The starting design was an antibody Fv with no reliably predicted position on its target, beta-L-arabinobiosidase (HypBA2) from Bifidobacterium longum subsp. longum. All structures and outcomes here were computed, and none was tested by experiment.

Target, possibly a single domain: TNVDSASKSTTNVAKDADVTGTTYAEKDTNYPAKNAVDGKTVMESFWGTKGSENKTDTLNIKFKDGKQKIDDIRLYFYQSSSSQTISGYAEPANYKLEYQKDDGTWAPIADQVRTPNYAGANYNRIQFTPVETTTIRVTFTPQAGMAVGVKEIEAYNT

Starting design: VH: QVQLVQSGAEVKKPGASVKVSCKAFGYTFTGHYLHWVRQAPGQGLEWVGWINPNSGDTNYAQKFQGRVTMTRDTSISTAYMELSRLRSDDTAVYYCARVRWGYDAFDIWGQGTMVTVSS VL: DIQMTQSPSSVSASVGDRVTIACRASQSISSYLNWYQQRPGKAPQLLIYAASSLQSGVPSRFSGSGSGTDFTLTINSLQPEDFATYYCQQSYWTPWTFGGGTKLEIK

A model of the two together, with the target as the first chain:
Amino acid sequence: TNVDSASKSTTNVAKDADVTGTTYAEKDTNYPAKNAVDGKTVMESFWGTKGSENKTDTLNIKFKDGKQKIDDIRLYFYQSSSSQTISGYAEPANYKLEYQKDDGTWAPIADQVRTPNYAGANYNRIQFTPVETTTIRVTFTPQAGMAVGVKEIEAYNT
Amino acid sequence: QVQLVQSGAEVKKPGASVKVSCKAFGYTFTGHYLHWVRQAPGQGLEWVGWINPNSGDTNYAQKFQGRVTMTRDTSISTAYMELSRLRSDDTAVYYCARVRWGYDAFDIWGQGTMVTVSS
Amino acid sequence: DIQMTQSPSSVSASVGDRVTIACRASQSISSYLNWYQQRPGKAPQLLIYAASSLQSGVPSRFSGSGSGTDFTLTINSLQPEDFATYYCQQSYWTPWTFGGGTKLEIK
Repeated sequence: TNVDSASKSTTNVAKDADVTGTTYAEKDTNYPAKNAVDGKTVMESFWGTKGSENKTDTLNIKFKDGKQKIDDIRLYFYQSSSSQTISGYAEPANYKLEYQKDDGTWAPIADQVRTPNYAGANYNRIQFTPVETTTIRVTFTPQAGMAVGVKEIEAYNT
Repeated sequence: QVQLVQSGAEVKKPGASVKVSCKAFGYTFTGHYLHWVRQAPGQGLEWVGWINPNSGDTNYAQKFQGRVTMTRDTSISTAYMELSRLRSDDTAVYYCARVRWGYDAFDIWGQGTMVTVSS
Repeated sequence: DIQMTQSPSSVSASVGDRVTIACRASQSISSYLNWYQQRPGKAPQLLIYAASSLQSGVPSRFSGSGSGTDFTLTINSLQPEDFATYYCQQSYWTPWTFGGGTKLEIK
């Protein structure tokens, strides 16, 4: 949860972000992209890619308050279990983090320290050399035969 | 120092298999994906696939699917690539390379292992 | 698969010259473009990552630029040790793919 980072009084700048430009879930799903930025990490509130025919899908996060300095991203994944009614979800095989530069082009976020360094089943913390940007995006490669569910993405300046 | 040390050169007949090893030194072996890249004599670089040493998960280029197997032994920080049903166009130097997360580049390369396939 | 087209395939230049090498992706790879140097008989070595970021220990005469599909490696004021083969490589989508290489030779 984002509670464990609150010791610095840092605001989650991704909360309620504009998710327009997200590649799949905006069309027609019970698990729309806005669920990834609603401040909830509960299992039933996630952006889901089930049914997507894309090889990857991208979650686009435009900060509501404009340009922000960030150095810390938290990703929370949904995974299905045999006891749940929502099937076919697992953490991604890989994810790529990018920020938008002032000239509108995209760059990878450099010098990342990931905890865990592979995609973890639920919580993932990514720390990096600070960037200033209005927009981040994350591109997910799913595991074979699975879809990706993102319960929340958070961004901080810690 | 951080390095990857590969097994020695191999000469094989067509139809045989080869298993190349790649031992990691100076970093947490399970913390980085390892990739295999090959280079035929006088030619460019060709990606073979990757292994996640933590989980054992793999991903292979379609060209090698069904002939390549990548494994690892975490107790000795060593990755392996086995290529079966060898043919003359498999003659190449095979490199292992470490990927650093974030910028997804090969920041450490093994010295290479020459595999020669000849009748 | 993302094809990487590198040009020229070879270039002949003198010490002190400025050389540029182009690399084009068949589709956008954002800035997931890396450059490697390979001296004869040696493994490749990382020069540039993320299109424009210089790897630690690489001389500042090397620079990279570009995003999307069109990328450039520039070597300012060539030195004798720079005569090698250079490869671009995309890391956006598997299979990761390399350009065909540019052999830089002494004139």

Residues are numbered sequentially along each chain, without an antibody numbering scheme.

## Trial 1: CDR-L3

Light-chain Trp96→Tyr replaced a residue with no assignable contacts. The variant was predicted to bind as poorly as the start, which remained the running best. It too lacked a dependable pose.

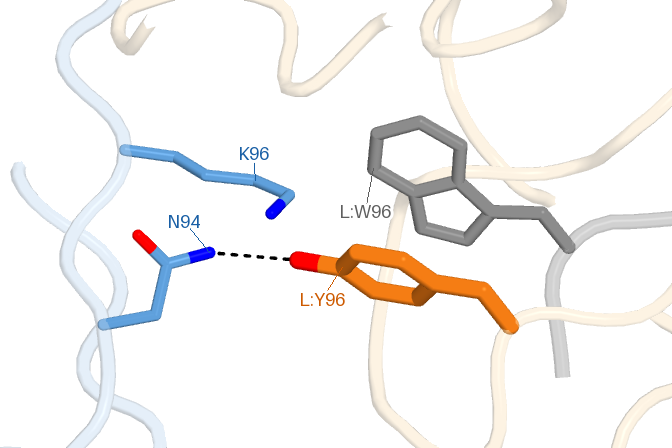
Light-chain Trp96→Tyr, with the old side chain gray, the new one orange, and target Asn94 and Lys96 blue. Here and below, any dashes link polar atoms that lie close in one sampled model; the discussion ignores those that don't recur across predictions.

## Trial 2: Three tyrosines

Heavy-chain His32→Tyr was combined with light-chain Ser28→Tyr/Trp93→Tyr, again at positions without defined contacts. The combination greatly helped predicted binding and became the running best.

Light-chain Tyr28 hydrogen-bonded to target Arg137, light-chain Tyr93 rested against target Thr56, and heavy-chain Tyr32 grazed target Asn117. Tyrosine offers both a ring and a hydroxyl, which plausibly suited these polar neighbours, but no single substitution could be credited.

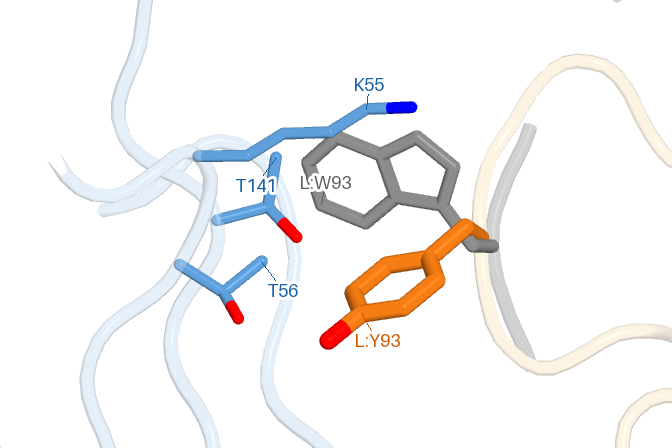
Light-chain Trp93→Tyr with target Lys55, Thr56 and Thr141.

## Trial 3: Two reversions and a glycine

Heavy-chain Tyr32→His/Asp57→Gly and light-chain Tyr28→Ser replaced the tyrosines at target Asn117 and Arg137, plus an aspartate without lasting contacts. After these substitutions, the binder was predicted to bind about as before, and they were not kept.

None of the new residues engaged the target steadily. A new salt bridge from light-chain Asp1 to target Lys55 may have compensated.

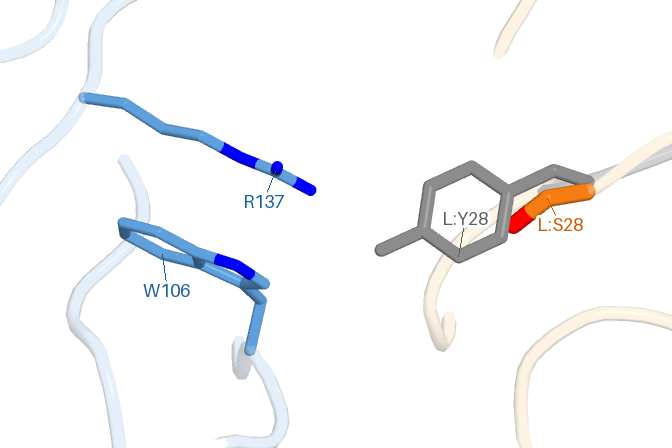
Light-chain Tyr28→Ser with target Trp106 and Arg137.

## Trial 4: A single reversion

Light-chain Tyr28→Ser alone removed the hydrogen-bonding partner of target Arg137. Predicted binding was far weaker than that of the running best, and the binder no longer had a settled pose. Serine was probably too short to reach the arginine, although trial 3 showed that other changes could offset its effect.

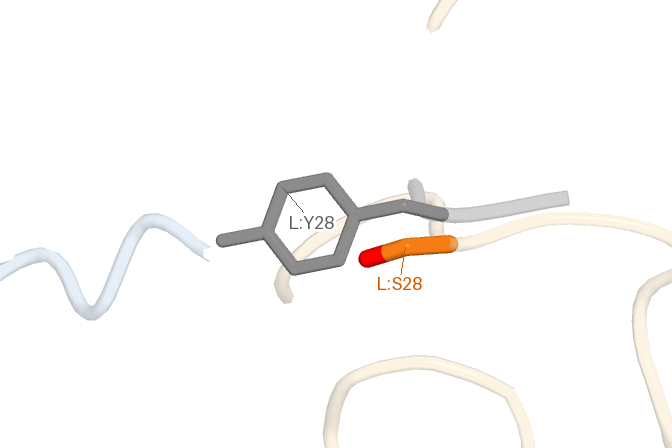
Light-chain Tyr28→Ser, with the old binder superimposed on the new pose.

## Trial 5: Glutamate in CDR-L1

Heavy-chain Tyr32→His and light-chain Gln27→Glu/Tyr28→Ser again removed the tyrosines at target Asn117 and Arg137; the glutamine had no persistent partner. The set badly hurt predicted binding. No reliable pose emerged, perhaps because nothing here made up for losing light-chain Tyr28.

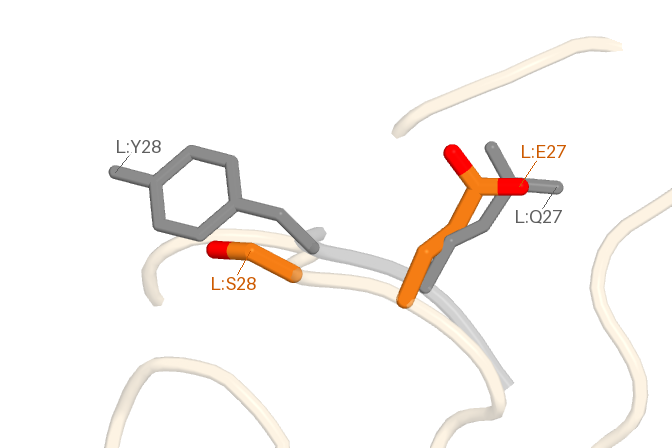
Light-chain Gln27→Glu/Tyr28→Ser, with the old binder superimposed on the new pose.

## Trial 6: Glutamate in CDR-L3

Heavy-chain Tyr32→His and light-chain Tyr28→Ser/Tyr93→Glu replaced the tyrosines touching target Asn117, Arg137 and Thr56. Afterwards, the modelled binder probably bound more loosely, and the running best stood.

The heavy-chain His32 backbone hydrogen-bonded to target Tyr118, against which heavy-chain Trp101 also settled. Light-chain Ser28 was disengaged and light-chain Glu93 only brushed target Lys55, suggesting that an opposite charge was an inadequate replacement for the ring.

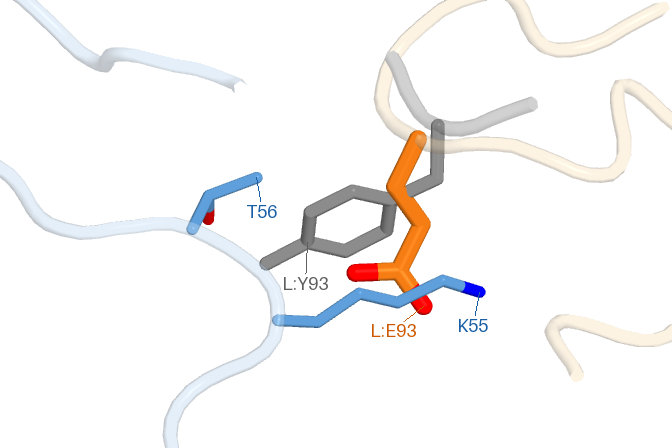
Light-chain Tyr93→Glu with target Lys55 and Thr56.

## Trial 7: Both CDR3 loops

Heavy-chain Val99→Ile/Trp101→His/Gly102→Ala accompanied light-chain Thr94→Tyr. The valine had no steady contact, the tryptophan lay against target Arg114 and Asn117, and the glycine skimmed target Pro108, Ile109, Gln112 and Arg114. The threonine's backbone hydrogen-bonded to target Lys55. Computed binding was weaker than that of the running best.

The binder moved to a different pose. Light-chain Tyr94 packed against target Ser80 and Ser87 and hydrogen-bonded with the target backbone at Thr85 and Gly88, while the new heavy-chain residues made only glancing contacts. Reshaping CDR-H3 may have spoiled its fit to the earlier site.

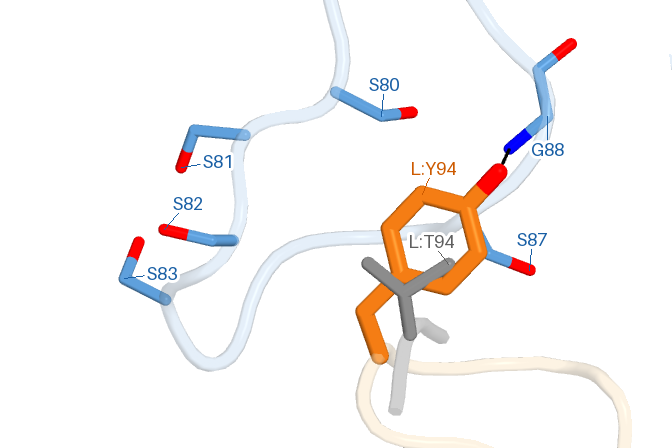
Light-chain Thr94→Tyr with target Ser80, Ser87 and Gly88, the old binder superimposed on the new pose.

## Trial 8: CDR-H1, L2 and L3

Heavy-chain Tyr32→His was joined by light-chain Ser53→Arg/Tyr92→Trp. The heavy-chain tyrosine had grazed target Asn117, the serine had no regular partner, and the light-chain tyrosine lay against target Lys96. The combination helped predicted binding and became the running best.

Light-chain Trp92 covered both target Lys96 and Thr139, while heavy-chain His32 and light-chain Arg53 just reached target Asn117 and Tyr99, respectively. The broader indole ring may have improved packing, but its effect was not isolated.

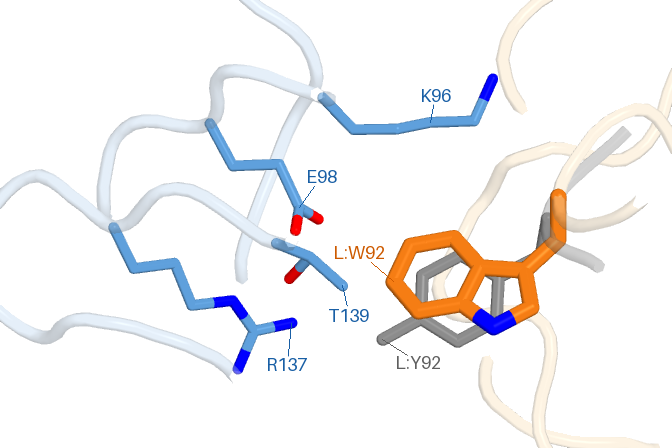
Light-chain Tyr92→Trp with target Lys96, Glu98, Arg137 and Thr139.

## Trial 9: The heavy-chain loops

Heavy-chain His32→Tyr/Asp57→Asn/Trp101→His changed the histidine near target Asn117, the unengaged aspartate, and the tryptophan on target Arg114 and Asn117. After these substitutions, the binder was expected to bind more loosely.

The new tyrosine, asparagine and histidine hydrogen-bonded to target Asn117, Gln143 and the Gln112 backbone, respectively. However, heavy-chain Arg100 lost its salt bridge to target Asp111, and light-chain Tyr28 switched from target Arg137 to Glu98. The new bonds apparently did not repay the rearrangement.

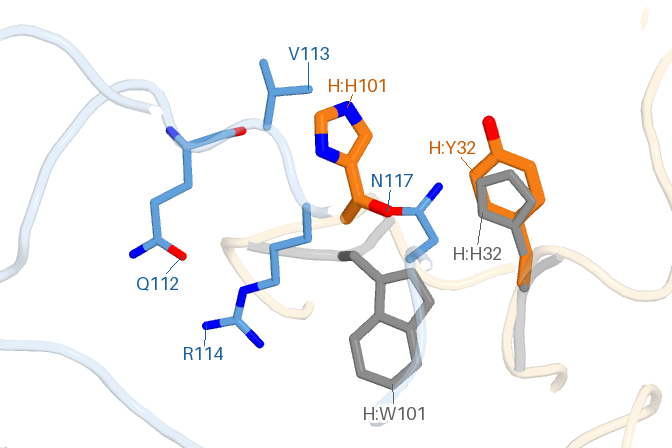
Heavy-chain His32→Tyr/Trp101→His with target Gln112, Val113, Arg114 and Asn117, the old binder superimposed on the new pose.

## Trial 10: CDR-H2, H3 and L3

Heavy-chain Asp57→Asn/Trp101→Tyr was paired with light-chain Thr94→Tyr/Trp96→Tyr. Of these residues, only heavy-chain Trp101 had steady contacts in the running best, with target Arg114 and Asn117. Predicted binding was far stronger, and this variant became the running best.

Heavy-chain Asn57 hydrogen-bonded to target Gln143, and heavy-chain Tyr101 lay against target Asn117 and Tyr118. Light-chain Tyr94 hydrogen-bonded to target Asn94 and covered Thr141, while light-chain Tyr96 brushed target Asn94 and Lys96. Salt bridges to target Asp111 and Lys96 disappeared, so the neutral contacts together seem to have outweighed them.

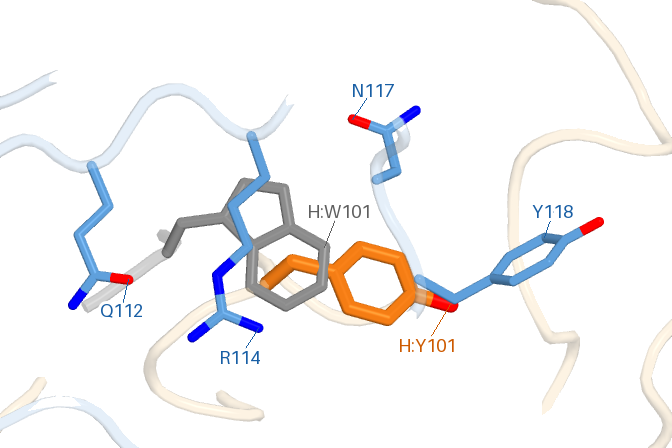
Heavy-chain Trp101→Tyr with target Gln112, Arg114, Asn117 and Tyr118.

## Trial 11: Histidine in CDR-H2

Heavy-chain Asn52→His altered a residue resting on target Tyr118. It neither helped nor hurt predicted binding and was not kept.

The histidine preserved that packing and hydrogen-bonded to target Asn117, but heavy-chain His32 lost its own bond there. With other contacts also exchanged, gains and losses probably cancelled.

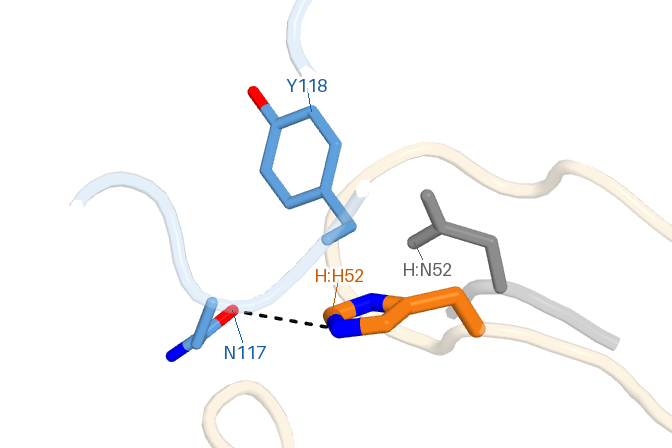
Heavy-chain Asn52→His with target Asn117 and Tyr118, the old binder superimposed on the new pose.

## Trial 12: CDR-H1 and H3

Heavy-chain His32→Tyr/Gly102→Ala replaced a histidine packed against and hydrogen-bonded to target Asn117, and a glycine skimming target Gln112 and Arg114. Afterwards, the binder was predicted to bind far more loosely.

The tyrosine kept the packing without the bond, the alanine pressed against target Gln112, and heavy-chain Thr30 and Tyr103 lost contacts with target Tyr118 and Pro108, respectively. Either larger side chain may have displaced a closely fitted loop.

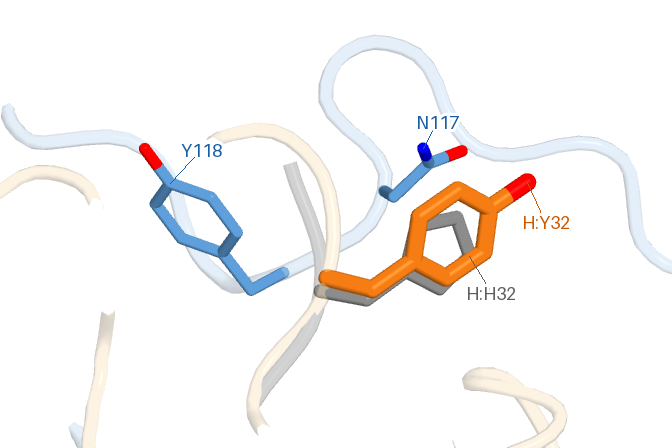
Heavy-chain His32→Tyr with target Asn117 and Tyr118.

## Trial 13: CDR-H2 and L3

Heavy-chain Asn52→His and light-chain Tyr93→Thr replaced residues lying against target Tyr118 and Lys55, respectively. Modelled binding was far weaker than that of the running best.

The histidine stayed on target Tyr118, but the threonine made no lasting contact, and CDR-H1 lost hydrogen bonds to target Asn117 and Tyr118. Because the histidine alone had been tolerated, losing the light-chain ring was the likelier cause, though the two could have interacted.

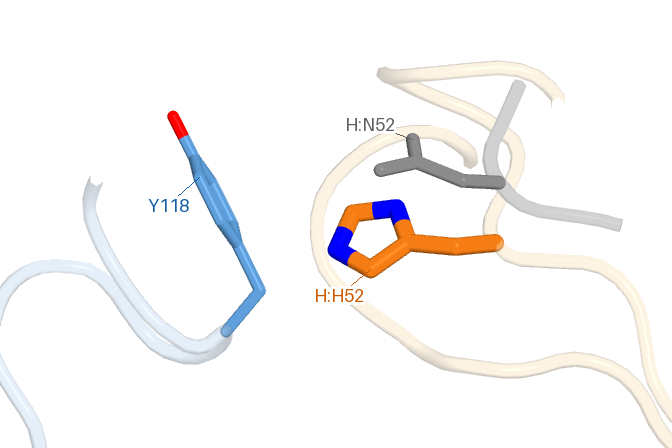
Heavy-chain Asn52→His with target Tyr118.

## Trial 14: Glycine in CDR-L1

Light-chain Tyr32→Gly removed a ring touching target Lys96, Glu98 and Pro108. It left predicted binding about unchanged and was not adopted.

The glycine had no steady partner, but heavy-chain Arg100 regained its salt bridge to target Asp111, and heavy-chain Tyr103 shifted onto target Lys96 and the Leu97 backbone. CDR-H3 apparently compensated for the missing ring.

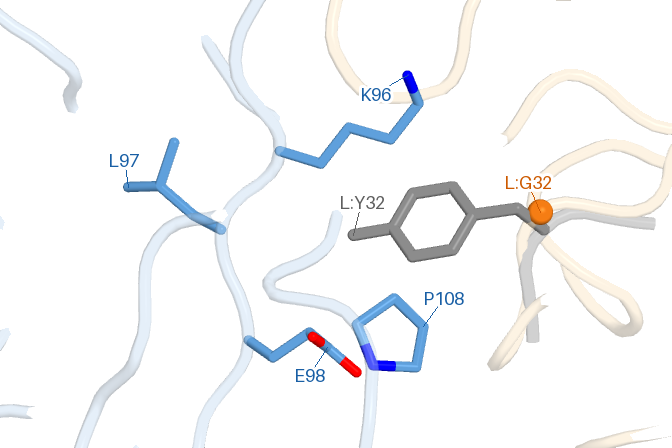
Light-chain Tyr32→Gly with target Lys96, Leu97, Glu98 and Pro108.

## Trial 15: Two serines

Heavy-chain Gly31→Ser and light-chain Tyr28→Ser replaced a glycine whose backbone hydrogen-bonded to target Asn117 and the tyrosine bonded to target Arg137. After both, the binder was expected to bind as before, and the running best stood.

The heavy-chain serine grazed target Asn117 and Tyr118, the light-chain serine was disengaged, and heavy-chain Asn52 gained a hydrogen bond to target Tyr118. The interface had probably become less dependent on light-chain Tyr28 since trial 4.

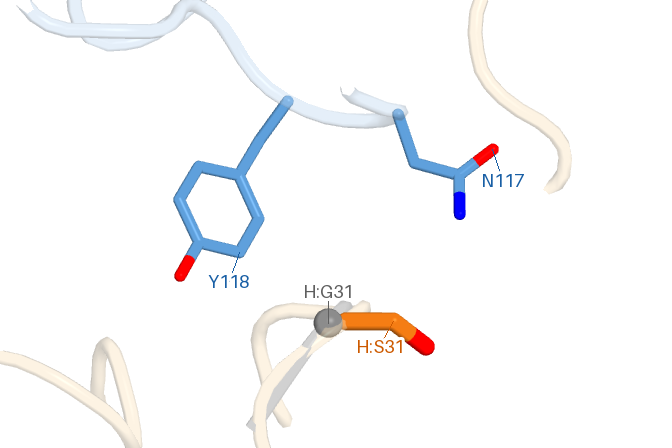
Heavy-chain Gly31→Ser with target Asn117 and Tyr118.

## The design and its interface

The overall best came from trial 10 and was predicted to bind far better than the start, in a well-defined pose. It carried heavy-chain Asp57→Asn/Trp101→Tyr and light-chain Ser28→Tyr/Ser53→Arg/Tyr92→Trp/Trp93→Tyr/Thr94→Tyr/Trp96→Tyr.

Final design: VH: QVQLVQSGAEVKKPGASVKVSCKAFGYTFTGHYLHWVRQAPGQGLEWVGWINPNSGNTNYAQKFQGRVTMTRDTSISTAYMELSRLRSDDTAVYYCARVRYGYDAFDIWGQGTMVTVSS VL: DIQMTQSPSSVSASVGDRVTIACRASQYISSYLNWYQQRPGKAPQLLIYAASRLQSGVPSRFSGSGSGTDFTLTINSLQPEDFATYYCQQSWYYPYTFGGGTKLEIK

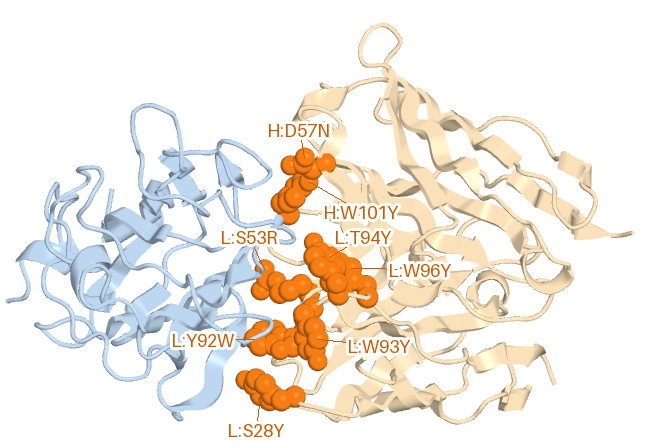
The final complex, with the target pale blue, the binder pale orange, and side chains that differ from the start as orange spheres.

The predictions favored aromatic residues capable of hydrogen bonding across this largely polar site. In the light chain, that meant Trp92 on target Lys96 and Thr139, Tyr93 on target Lys55, and Tyr94 at target Asn94 and Thr141, accompanied by Arg53 in a salt bridge with target Asp111. In the heavy chain, it meant His32 at target Asn117, Tyr101 across target Asn117 and Tyr118, Tyr103 hydrogen-bonded to the target backbone at Ile109, Asp111 and Gln112, and a neutral amide, Asn57, at target Gln143. Most of these preferences rested on combined substitutions or on contacts alone.

The predictions disfavored combinations that removed the ring at light-chain 93, placed histidine at heavy-chain 101 or enlarged heavy-chain Gly102, as well as those returning tyrosine to heavy-chain 32 in the later designs. Light-chain Tyr28 and Tyr32 each appeared dispensable in the finished interface, but removing Tyr28 alone from an earlier design greatly weakened predicted binding.